# Swapping nanobody residues against a putative Se/S carrier protein

The target is a putative Se/S carrier protein-like domain-containing protein from Lachnospiraceae, possibly just one domain of it.

Target sequence: MREKKEKLVVSFLTTTQAMAAEKYCQSNQIPGRLIPLPSEISAECGIAWCTGLEEEERICQVIQDGGIQATGIHRVYLYE

Starting nanobody binder, numbered sequentially: EVQLVESGGGLVQAGGSLRLSCVASGIGANVDNMAWYRQPPGNERDWVATIYGERIFYADSVKGRFTVSRDNAKNTLYLQMNSLEPEDTATYYCWDLDYEIWGQGTLVTVSS

All structures and binding outcomes here are computed, with a model scoring each interface, and none is measured.

## 1. What does Y52F do in the binder's CDR2?

Prediction: The variant binds far more weakly than its parent, the best design so far. Y52 hydrogen-bonds to target E56 and rests against C60 and I73. Phenylalanine lacks the hydroxyl for that bond, which may be why no reliable pose emerges.

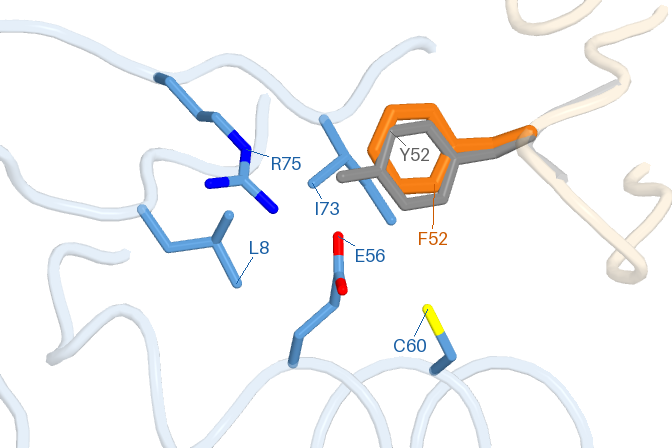
Y52F overlaid on the parent's pose near E56, C60 and I73, with the old side chain gray, the new one orange and target residues blue. Throughout, dashed lines are the polar contacts of just the one model drawn; only those that persist from model to model count as bonds in the text.

## 2. What if R55E reverses a CDR2 charge?

Prediction: Binding drops sharply, and the model cannot place the binder confidently. R55 forms a salt bridge with target E57, hydrogen-bonds to Q61 and touches C60 and Q64. Glutamate would probably repel E57.

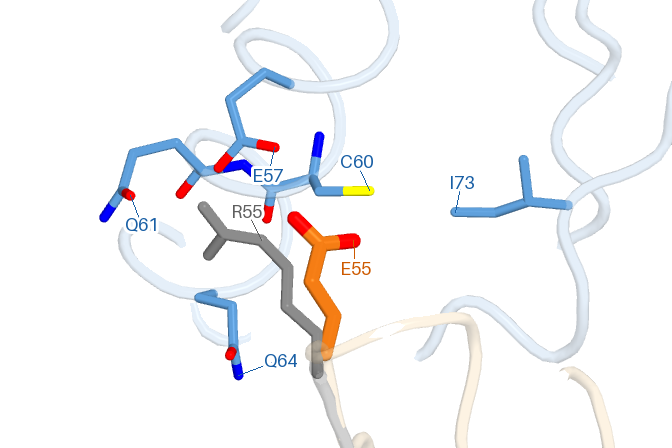
R55E on the parent's pose, beside target E57, C60, Q61 and Q64.

## 3. How does R55N compare?

Prediction: It binds much more tightly and becomes the parent. N55 touches only target C60, so the contacts do not explain the gain, but the salt bridge appears dispensable.

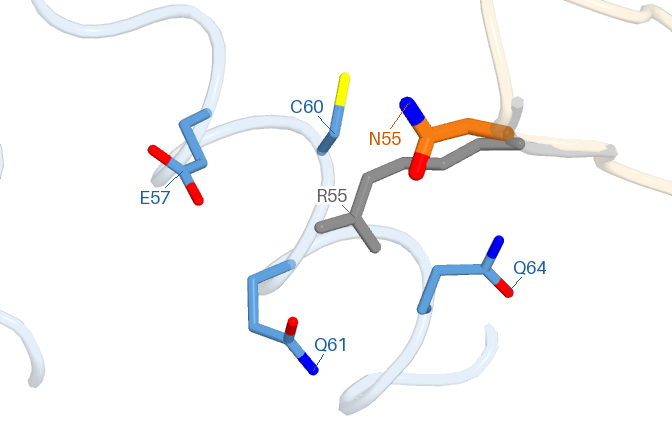
R55N with target E57, C60, Q61 and Q64.

## 4. What happens with N55I and L97D together?

Prediction: The pair greatly diminishes binding. I55 reaches target Q64 as well as C60, while D97 in CDR3 gains a hydrogen bond to H74 but leaves G72. Binder I56 loses its backbone bond to target Q64, and the E44 residues of both chains come close. Neither swap can be blamed alone.

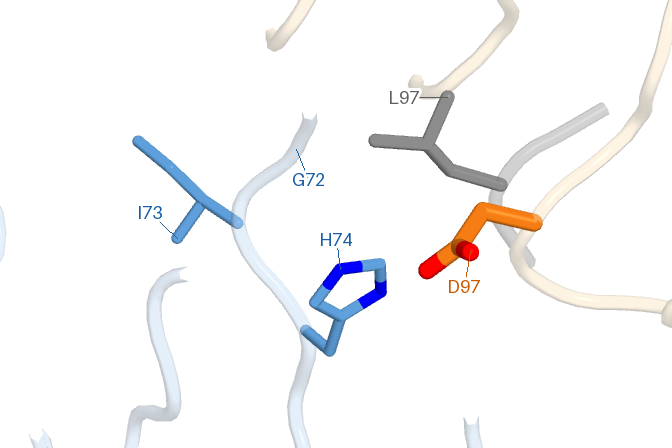
L97D beside target G72, I73 and H74.

## 5. Does Y52E suit the site?

Prediction: It is far inferior by the score, with no dependable pose. Replacing the ring that bonds to target E56 with another acid probably brings repulsion.

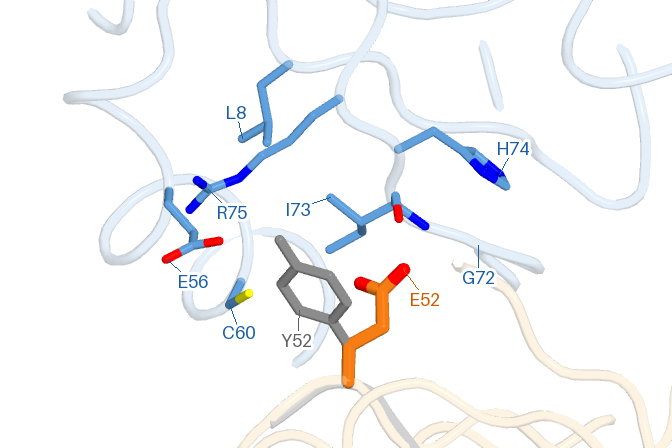
Y52E on the parent's pose, near target E56, C60 and I73.

## 6. How about Y52L?

Prediction: Binding is much weaker, and the pose is uncertain. Leucine is hydrophobic enough for target C60 and I73, but offers neither a flat ring nor a hydrogen bond to E56.

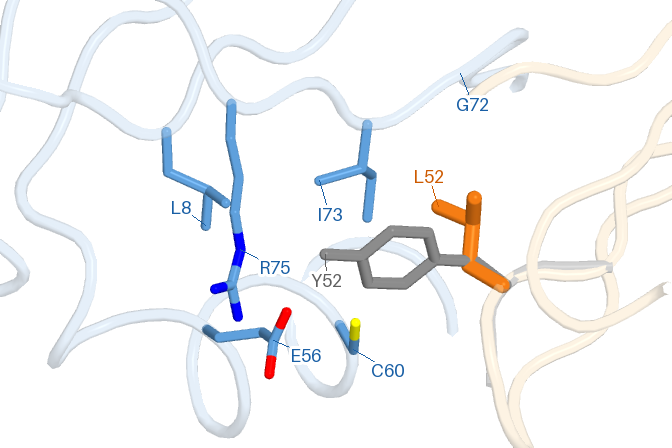
Y52L on the parent's pose, with target E56, C60 and I73.

## 7. What comes of combining T50M and Y52R?

Prediction: Together they diminish binding severely, leaving no trustworthy pose. The CDR2 hydroxyls that bond to the backbone of target T71 and to E56 are both gone, and either loss could matter.

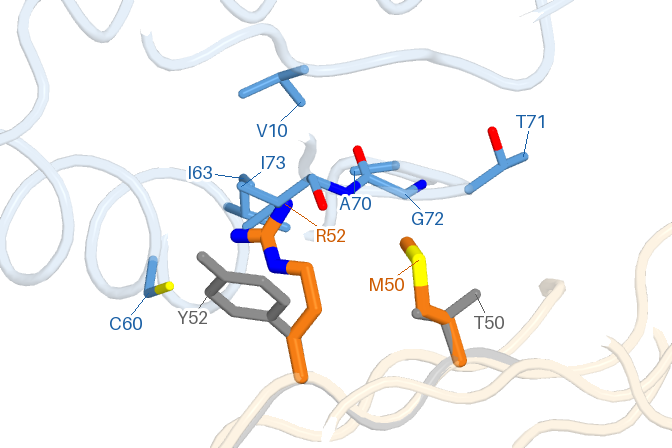
T50M and Y52R on the parent's pose, near target T71 and I73.

## 8. Does Y58F change anything?

Prediction: Binding is essentially unchanged, and the parent stays. Either ring at this CDR2 position only grazes target Q69, so the hydroxyl seems to contribute little.

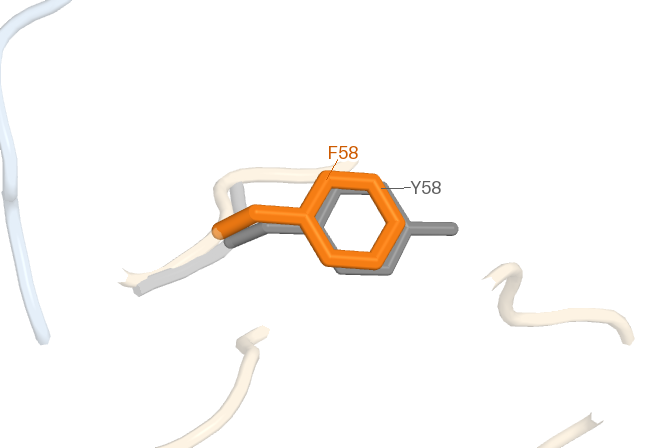
Y58F, with no target residue near enough to draw.

## 9. What does F57L do in CDR2?

Prediction: The variant binds far more weakly and has no credible pose. F57 lies against target I63, Q64 and I73, a largely hydrophobic patch that the smaller leucine may fail to fill.

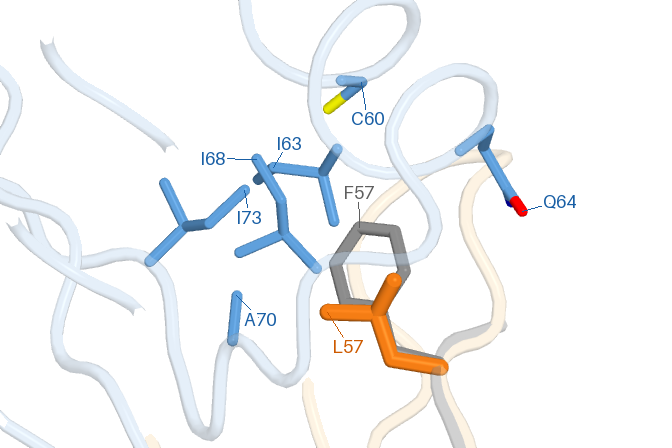
F57L on the parent's pose, among target I63, Q64 and I73.

## 10. What about E100Y in CDR3?

Prediction: It is about level by the score and is not kept. E100 only brushes target E40 and I41, whereas tyrosine settles against both and reaches H74. More contact does not necessarily mean tighter predicted binding.

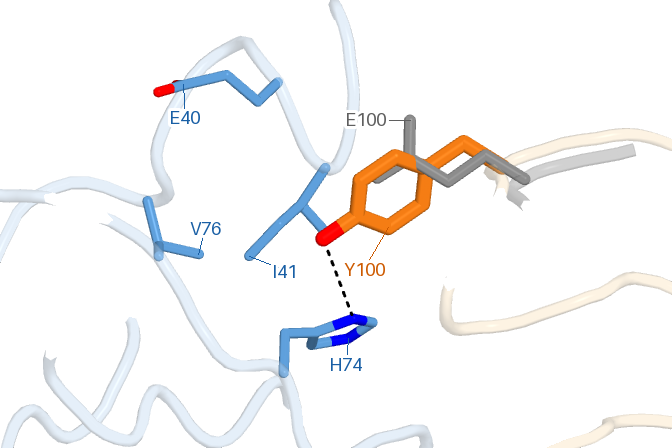
E100Y beside target E40, I41 and H74.

## 11. How does Y52N fare?

Prediction: Binding falls steeply, with no convincing pose. Asparagine can donate a hydrogen bond, but may be too short to reach target E56 while covering I73.

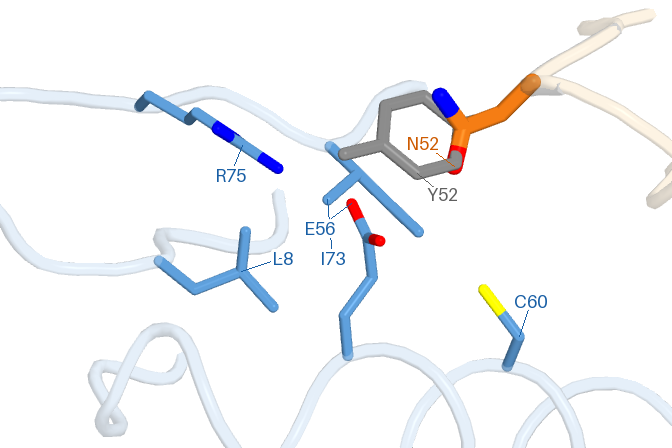
Y52N on the parent's pose, near target E56, C60 and I73.

## 12. What does T50N do?

Prediction: It binds more weakly. T50 nestles against target T71 and bonds to its backbone, while N50 merely skims A70, T71 and G72. Binder N33 gains a bond to the target's I73 backbone, apparently too little to compensate.

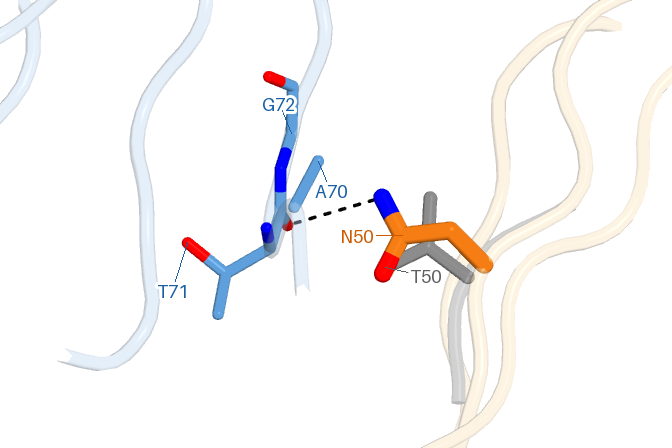
T50N with target A70, T71 and G72.

## 13. What follows from Y52H with E100M?

Prediction: The pair boosts binding, and both swaps carry forward. H52 keeps the hydrogen bond to target E56 and the contact with I73, but leaves C60. M100 lies against target E40 and I41, removing a negative charge near E40. Binder N33 also bonds to the target's I73 backbone. The gain cannot be assigned to either swap.

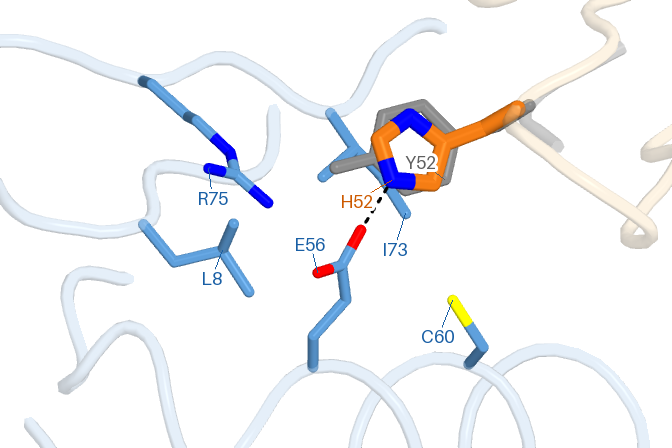
Y52H near target E56, C60 and I73.

## 14. What does H52F do in this background?

Prediction: It is inferior by the score. Phenylalanine holds a pose this time, touching target E56, C60 and I73, but cannot hydrogen-bond to E56. That bond seems worth more than the regained C60 contact.

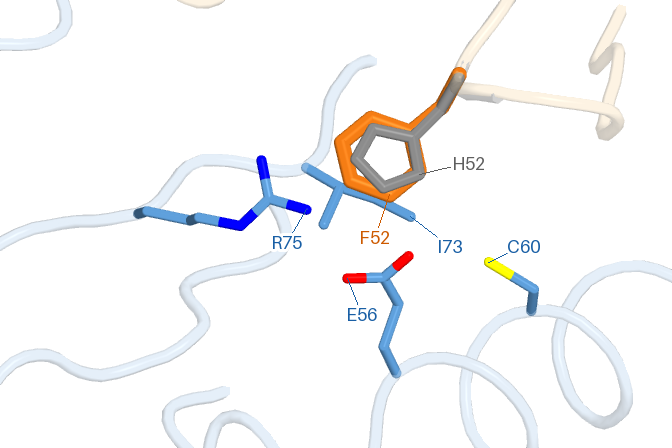
H52F among target E56, C60 and I73.

## 15. And H52R?

Prediction: Binding is far weaker, and the model finds no firm pose. Arginine could in principle pair with target E56, so charge alone seems insufficient. The variants at 52 suggest a need for a ring that also donates a hydrogen bond.

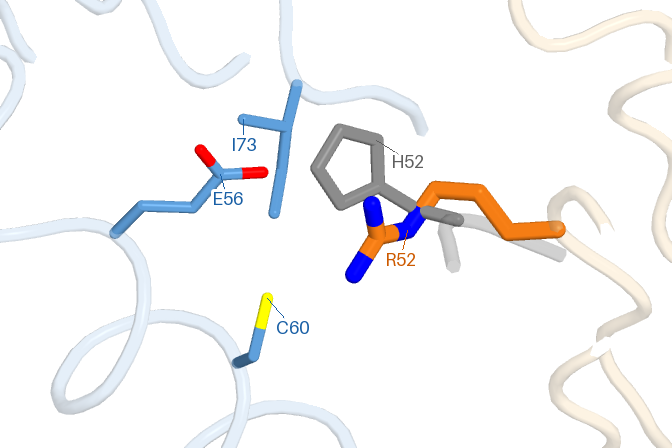
H52R near target E56, C60 and I73.

## 16. How do I56T and L97A fare together?

Prediction: They diminish binding greatly. T56 preserves the backbone bond to target Q64, while A97 loses leucine's contact with G72 and scarcely reaches H74. Lost packing at 97 is a plausible cause, though the swaps are not separated.

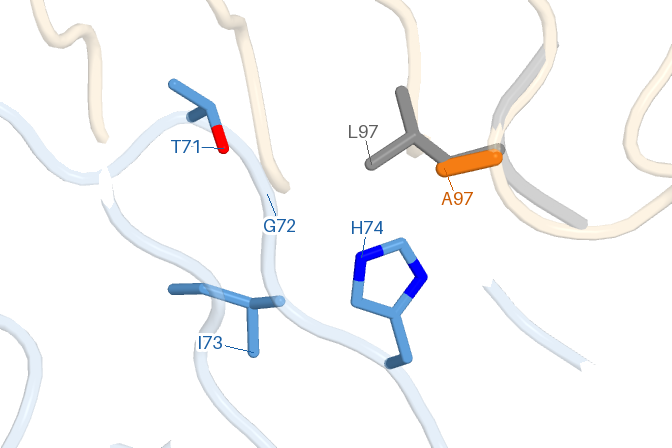
L97A beside target G72, I73 and H74.

## 17. What does F57Y do?

Prediction: It binds much more weakly, with no reliable pose. The parent's F57 sits among target I63, Q64, A70 and I73, where an added hydroxyl may lack room or a bonding partner.

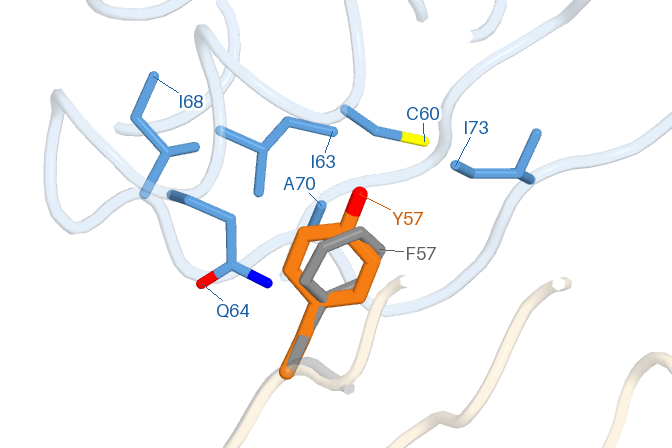
F57Y on the parent's pose, among target I63, Q64, A70 and I73.

## 18. How does N55F compare?

Prediction: It is superior by the score and becomes the parent. Where N55 touches only target C60, F55 spreads across E57, C60, Q61 and Q64, and covering this helix face plausibly helps. Binder framework residue K63 also gains a hydrogen bond to the target's G67 backbone.

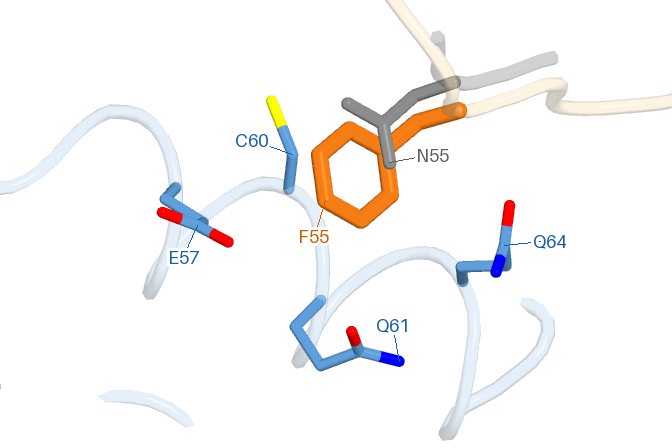
N55F with target E57, C60, Q61 and Q64.

## 19. What happens with F57S and A59P?

Prediction: Binding weakens greatly, so the parent stays. S57 bonds to the target's A70 backbone but gives up the ring's packing, and P59 remains peripheral, near target L13 and Q69. Binder F55 leaves target E57, Q61 and Q64 for I63, A70 and I73, as if filling the vacancy. Losing F57 is the likely cause, though proline may contribute.

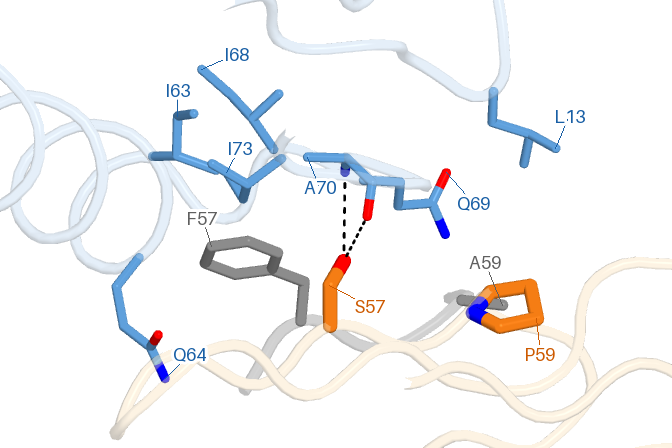
F57S and A59P near target L13, I63, Q69, A70 and I73.

## What does this target want from a binder?

The best design comes from step 18. It carries Y52H, R55F and E100M and is predicted to bind far more tightly than the start, with a confidently modelled interface.

Final sequence: EVQLVESGGGLVQAGGSLRLSCVASGIGANVDNMAWYRQPPGNERDWVATIHGEFIFYADSVKGRFTVSRDNAKNTLYLQMNSLEPEDTATYYCWDLDYMIWGQGTLVTVSS

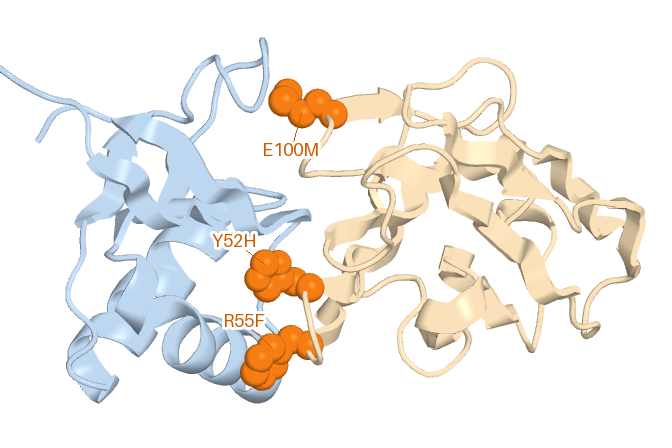
The final complex, with the target pale blue, the binder pale orange and changed side chains as orange spheres.

The predictions favor a binder whose CDR2 carries the interface. Position 57 wants phenylalanine against the target's I63, A70 and I73 patch. Position 52 wants a ring that hydrogen-bonds to target E56, either histidine or tyrosine. At 55, neutral asparagine is preferred to arginine, and phenylalanine lying along the target helix does better still. At 50, threonine suits the target's T71 backbone.

Around this core, the binder's framework W47 rests on target L13 and Q69 to T71, and its D60 bonds to Q69, though neither is varied. Leucine looks the safer choice at binder 97, with evidence only from paired swaps. Binder positions 58 and 100 appear more tolerant.

The predictions argue against acids at 52 or 55, non-aromatic side chains at 52, and shrinking F57 or adding a hydroxyl to it.